The target was glutamine cyclotransferase from Actinomycetes.

Target sequence: MTVSGVDVTLPIVRELPAPGGYLCGLTFDGEFFWHSDQEAGEIYALAPDTGAVVRTLSCPRVRADLTVGGGVLCQVGGRPKRILLVDPVTGDVLGEKRVLPPSGRLCGVETSGVMMWLGLRGPAVVQLRDVATMTVRREFAVPGTPSGLTVAGDVVVYAEFEGAVLRAVDGRDGTLLAEAVVDGRPVGVTWDGAMIWYADFVGRRLAAVRLSDLLSARSTGRG

Starting binder: MRTFTSFKALRRYLERQLRKQVARYKAAKKSGRISEEQLKEALTAIAAFFSNVEVVEKEEEDE

Co-folded model of the target and the binder:
């Protein structure tokens, strides 16, 4: 089944096993993939070459995506959803940041230095916020219903779980650059510097696609 | 979850956690795993991430 306006399925170029029964967040810190699972209430550090679990942290408040920044894990969790700051060694929740004003349900998160990208639903928006103040610096409406997201240079890539789609938008103004179907059901999304990885909720794996393949999909969809 | 009896106790807890993260990065610099510039960037990020932080003082809500 294709989502409206999307007719290309991205080839998977790598995959790794992923633990958990209710896959949520995914991020890459340069050394490990970090992956979170709502059913287990856990966050895992995974070896990027093999997917081997090298650390397991208890985090029963896991609810959506995670990222890393400032030496901490930033896990979307709690009720209402906010950003939990989690010690990546101990799993202790060190504190939390509220996402105000509430404009939708927080799902995706990705840090970029001292800035943080958020993906929200109902309404569907992507925001760029200053981490220190949590003030919105940039916001634009996006198609579909964002799940996890990541940033590769000036490109924001986000998943839509329900449609099994990845979308790329211009991070400056939200212009849709590309969209394509992926195998499985994507939740958390991250950029490792070379490939876009997604946590595949159905396949219980981390799967990688090329950003160039995604960006080329928009020209195929014109055809 | 931690419970704090005063704002001073809450602030001291956050400062201790911040110093712990700083120490991890300084050790990485000393061991050669990161550069001086990377350490500076990390310290700037730590300061930003530990700004505007609320510490949970009561039991999490369940369904």
């Amino acid at each position: 089944m294709t989502v409206s306006g999307v007719d290309v399925t991205l080839p998977i170029v790598r995959e790794l096993p992923a633990p958990g029964g209710y896959l949520c967040g995914l991020t890459f810190d340069g050394e490990f993939f970090w992956h979170s699972d709502q059913e287990a209430g856990e966050i895992y550090a995974l070896a990027p070459d093999t997917g081997a679990v090298v650390r397991t942290l208890s985090c029963p408040r896991v609810r959506a995506d995670l990222t890393v920044g400032g030496g901490v894990l930033c896990q979307v969790g709690g009720r209402p959803k906010r950003i939990l700051l989690v010690d990546p060694v101990t799993g202790d929740v060190l504190g939390e940041k509220r996402v105000l004003p509430p404009s939708g349900r927080l799902c995706g998160v990705e840090t970029s230095g001292v800035m943080m990208w958020l993906g929200l639903r109902g309404p569907a928006v992507v925001q760029l916020r200053d981490v220190a103040t949590m003030t919105v610096r940039r916001e634009f409406a996006v198609p579909g219903t964002p799940s996890g997201l990541t940033v590769a240079g000036d490109v924001v890539v986000y998943a839509e779980f329900e449609g099994a789609v990845l979308r790329a938008v211009d991070g400056r103004d939200g212009t849709l650059l590309a969209e394509a179907v992926v195998d499985g059901r994507p939740v958390g999304v991250t950029w490792d510097g070379a490939m876009i990885w997604y946590a595949d909720f159905v396949g219980r794996r981390l799967a990688a696609v090329r950003l160039s393949d995604l960006l080329s999909a928009r020209s195929t969809g014109r055809g | 979850m931690r419970t704090f009896t005063s704002f001073k106790a809450l602030r001291r807890y956050l400062e201790r956690q911040l110093r712990k993260q700083v120490a991890r990065y300084k050790a990485a610099k000393k061991s050669g795993r990161i550069s001086e510039e990377q350490l500076k960037e990390a310290l700037t990020a730590i300061a930003a991430f530990f700004s505007n932080v609320e510490v949970v003082e009561k039991e999490e809500e369940d369904e």

All structures and binding effects described here were predicted, not measured.

## Mutant 1

Replacing binder Q with G at position 21, A with P at 45 and E with K at 61 was expected to hurt binding. Q21 had packed against target V72, and the mutant could not be placed reliably. Glycine and proline both destabilize helices, where positions 21 and 45 lay, a plausible cause. The starting design remained the template, the best so far.

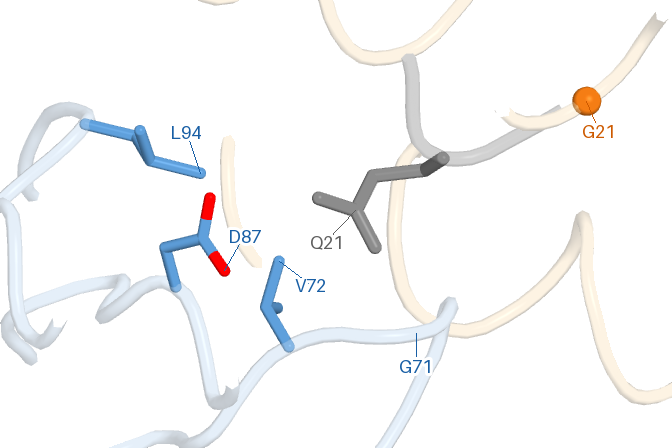
Q to G at position 21, overlaid on the template's pose near target V72 and D87, with the old side chain gray, the new orange and the target blue. These views use one predicted model apiece and draw its polar contacts as dashes; only those that persist from model to model count as bonds in the text.

## Mutant 2

I to Y at position 46, with E to Y at 60, was expected to hurt greatly. Binder I46 had rested on target G70, whereas E60 had no steady partner. No convincing pose emerged, perhaps because tyrosine crowded the G70 loop, and the template stood.

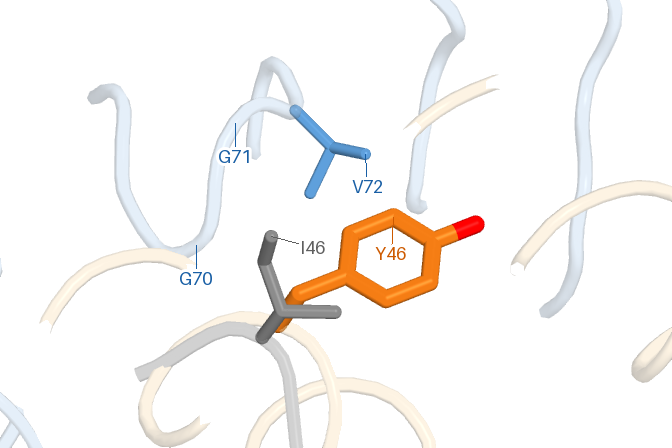
I to Y at position 46, beside target G70, G71 and V72.

## Mutant 3

Together, L to R at position 14 and A to M at 45 were expected to help. Both original helix residues had only grazed the target. R14 packed on target L94 and hydrogen-bonded to its backbone, while M45 reached target G113. Binder Y13 also engaged target D92 and L94, although R24 lost its salt bridge to target D87. Longer side chains probably closed gaps, and this mutant became the template.

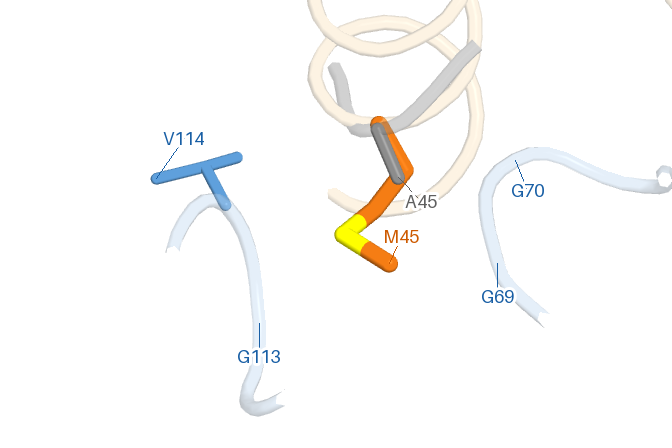
A to M at position 45, near target G70, G113 and V114.

## Mutant 4

V to Q at position 53 was expected to hurt severely on its own. The loop valine had packed against target L85, G95 and K97. Glutamine instead hydrogen-bonded to the backbone of target E96, and binder E54 lost its backbone pairing with that residue. A polar bond apparently could not make up for the lost packing, and valine stayed.

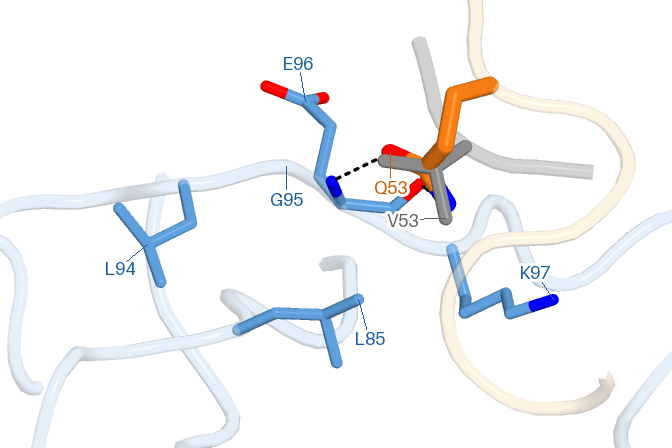
V to Q at position 53, with target L85, G95, E96 and K97.

## Mutant 5

The single replacement of F with V at position 50 was expected to hurt badly. The ring, on the binder's second helix, had covered target V72, L85 and L94. Valine gave no dependable pose, presumably being too short to span this hydrophobic patch. F50 was retained.

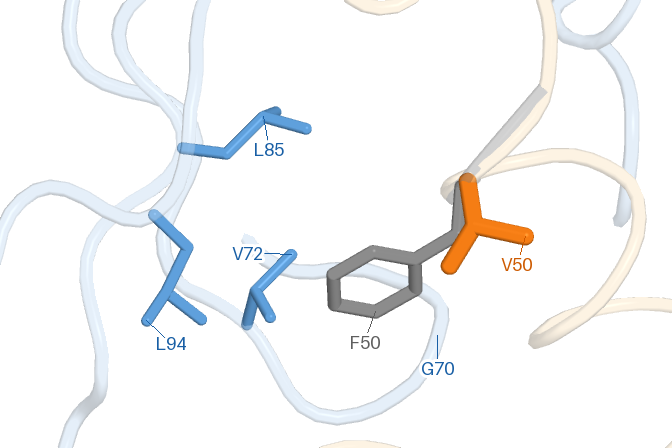
F to V at position 50, facing target V72, L85 and L94.

## Mutant 6

With F to K at position 49 and E to L at 61, the expectation was a large loss of binding. Binder F49 had nestled among target G69, G70, C74, T111 and V131, while E61 had no stable contact. The mutant's position was uncertain, likely because burying a charge in a mostly nonpolar pocket is costly. Neither replacement was kept.

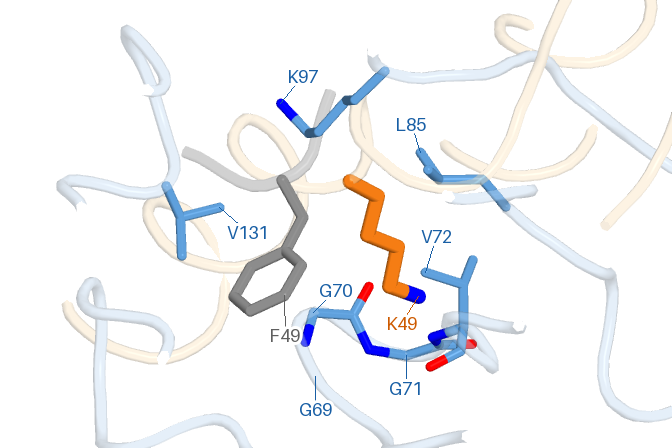
F to K at position 49, overlaid on the template's pose near target G69, V72 and V131.

## Mutant 7

Q to R at position 17 was expected to help greatly. From the first helix, glutamine had only brushed target D87. Arginine formed a salt bridge with it, packed on target L94 and hydrogen-bonded to the backbone of target G71. Its long stem and positive tip seemed well matched to an acid beside a hydrophobic patch. This became the template.

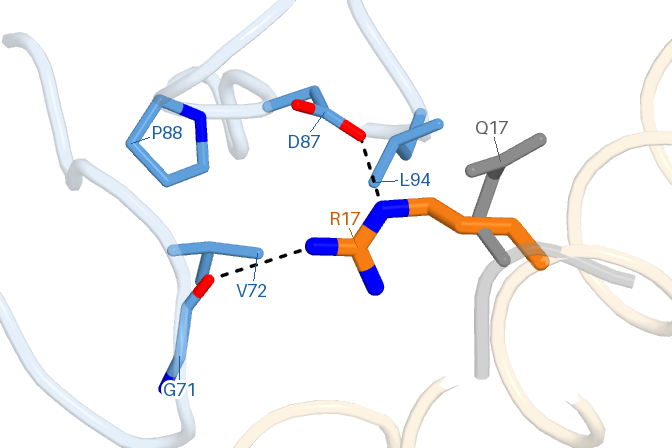
Q to R at position 17, among target G71, D87 and L94.

## Mutant 8

Three replacements, Y to H at position 25, A to H at 42 and F to L at 49, were jointly expected to help. Positions 25 and 42 had lacked steady contacts. Now H25 hydrogen-bonded to the backbone of target G70, and H42 packed against that glycine. L49 held the pocket, trading target G70 and T111 for V72 and L85, while binder R17 lost its bond to target G71. No single replacement could be credited, and all three entered the template.

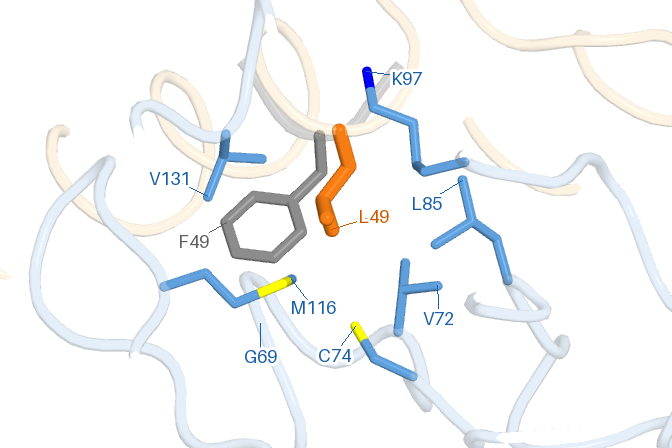
F to L at position 49, amid target V72, C74, L85 and V131.

## Mutant 9

F to L at position 4, paired with L to K at 49, was expected to hurt heavily. Binder F4 had hardly met target V93, whereas L49 had filled the pocket. As before, lysine at 49 came with no reliable pose, strengthening the inference that this site disfavored a positive charge. The template was unchanged.

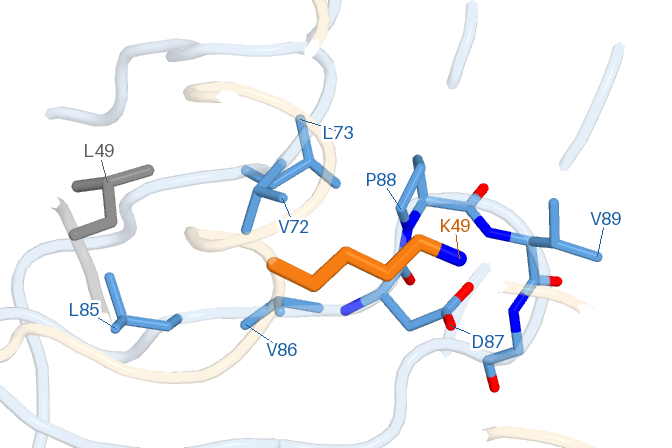
L to K at position 49, overlaid on the template's pose, with target V72, L85 and D87.

## Mutant 10

Little change in binding was expected from L to F at position 39 and I to L at 46. Neither residue at 39 held a target contact. Binder L46 kept target G70 and added V72, but L49 lost V72, suggesting redistributed packing. The template stayed.

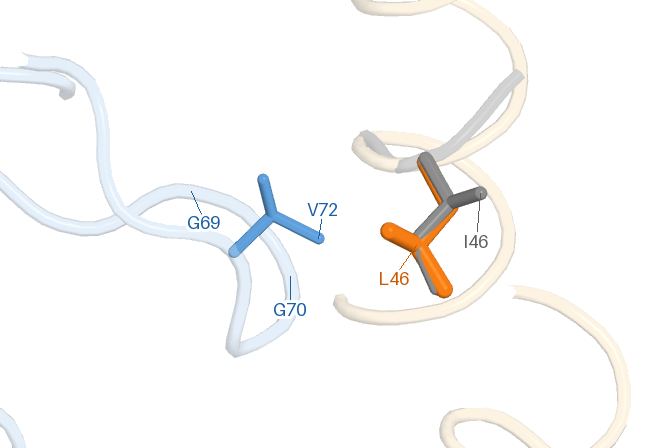
I to L at position 46, near target G69, G70 and V72.

## Mutant 11

L to V at position 18, Q to I at 21 and R to K at 24 were expected neither to help nor to hurt. These first-helix residues had respectively skimmed target V72 and L94, packed on G71 and grazed V89. Afterward only I21 touched the target, and lightly. The original contacts seemed to matter little, and nothing was carried forward.

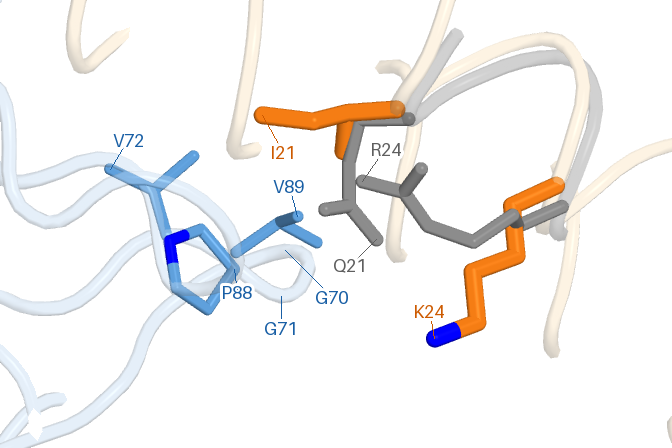
Q to I at position 21 and R to K at 24, near target G71, P88 and V89.

## Mutant 12

Q to M at position 21, E to A at 54 and E to K at 59 left expected binding about level. Binder M21 extended its packing from target G71 to V72 and P88. Salt bridges from binder E54 to target R98 and binder E59 to target R61 vanished, but A54 still paired with the backbone of target E96. Either the bridges were worth little or gains offset losses. The template remained.

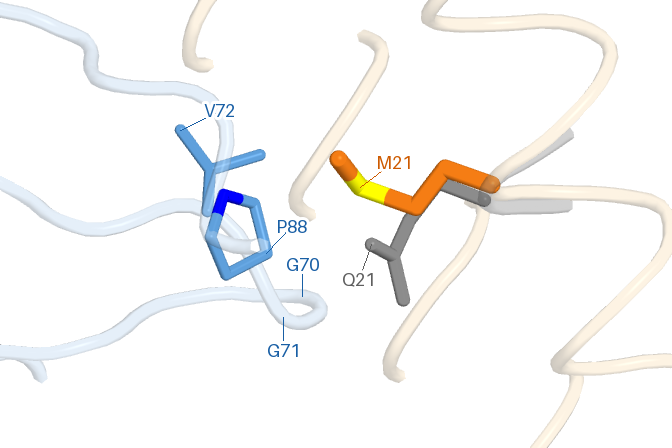
Q to M at position 21, beside target G71, V72 and P88.

## Mutant 13

Combining R to L at position 17, S to V at 51 and V to W at 53 was expected to hurt sharply. Binder L17 kept target L94 but could not form the D87 salt bridge, which binder R24 picked up. V51 preserved serine's contacts, while W53 shifted from target E96 and K97 toward L94. The lost arginine and the bulky tryptophan were both plausible causes, and the mutant was set aside.

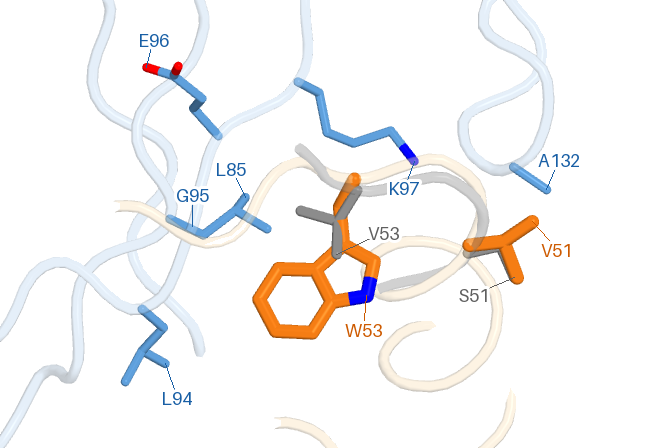
V to W at position 53 and S to V at 51, along target L94 to K97 and A132.

## Mutant 14

Alone, I to L at position 46 was expected to make no real difference. Leucine again added target V72 to its G70 contact as binder L49 lost V72. Either branched side chain apparently fitted, and the template kept isoleucine.

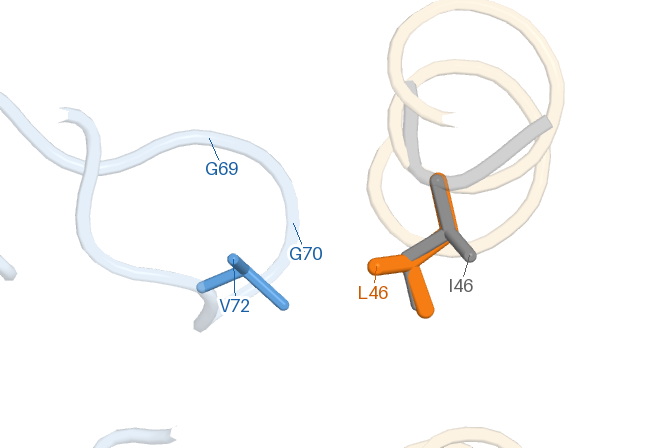
I to L at position 46, with target G69, G70 and V72.

## Mutant 15

R to I at position 24, N to I at 52 and E to Y at 60 had little expected effect. Binder I52 exchanged a hydrogen bond to the backbone of target A132 for packing on A132 and T133, while positions 24 and 60 remained peripheral. Tolerance of Y60 here pointed to Y46 as the likelier problem in mutant 2. The template stood.

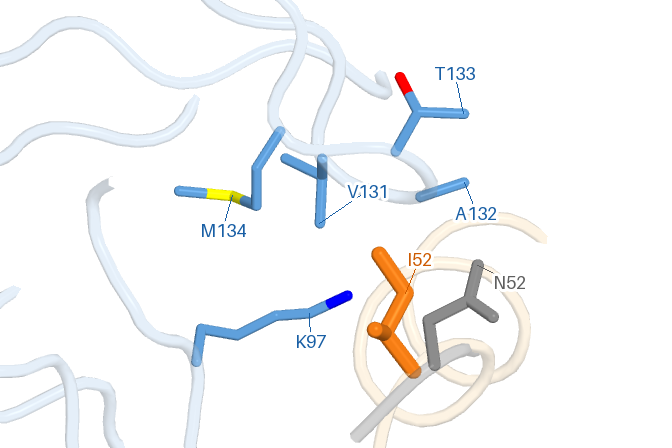
N to I at position 52, near target A132 and T133.

## Mutant 16

Q to I at position 21, with T to A at 44, was expected to leave binding much the same. Binder I21 added target P88 to its G71 contact, while A44 only skimmed target V114, where threonine had packed. Both positions seemed permissive, and neither replacement was adopted.

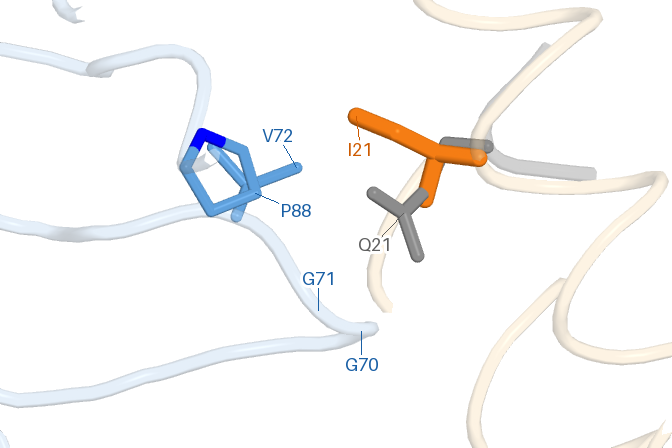
Q to I at position 21, next to target G71 and P88.

## What the predictions favored

The best design was mutant 8, expected to bind far better than the start. It carried R14, R17, H25, H42, M45 and L49.

Final binder: MRTFTSFKALRRYRERRLRKQVARHKAAKKSGRISEEQLKEHLTMIAALFSNVEVVEKEEEDE

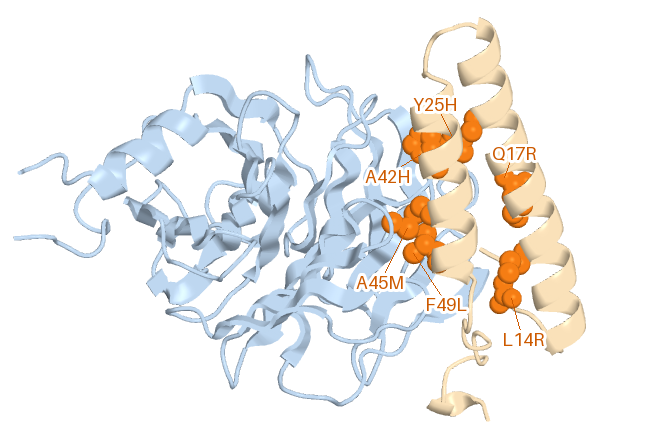
The final complex, with the target pale blue, the binder pale orange and side chains differing from the start as orange spheres.

The predictions favored a hydrophobic center on the binder: leucine or phenylalanine at 49 in the pocket by target C74 and V131, phenylalanine at 50 over target V72, L85 and L94, and compact valine at 53 along the target's G95 to K97 strand. Arginine at 17, opposite target D87, gave the clearest single gain. R14 with M45, and H25 with H42 and L49, were favored as groups. Position 46 accepted isoleucine or leucine, and positions 21, 24, 44 and 52 tolerated some variation.

The predictions argued against shrinking F50 to valine or putting glutamine at 53. With less certainty, since other replacements accompanied them, they also disfavored lysine at 49, tyrosine at 46, tryptophan at 53, leucine at 17 and helix-breaking residues at 21 and 45.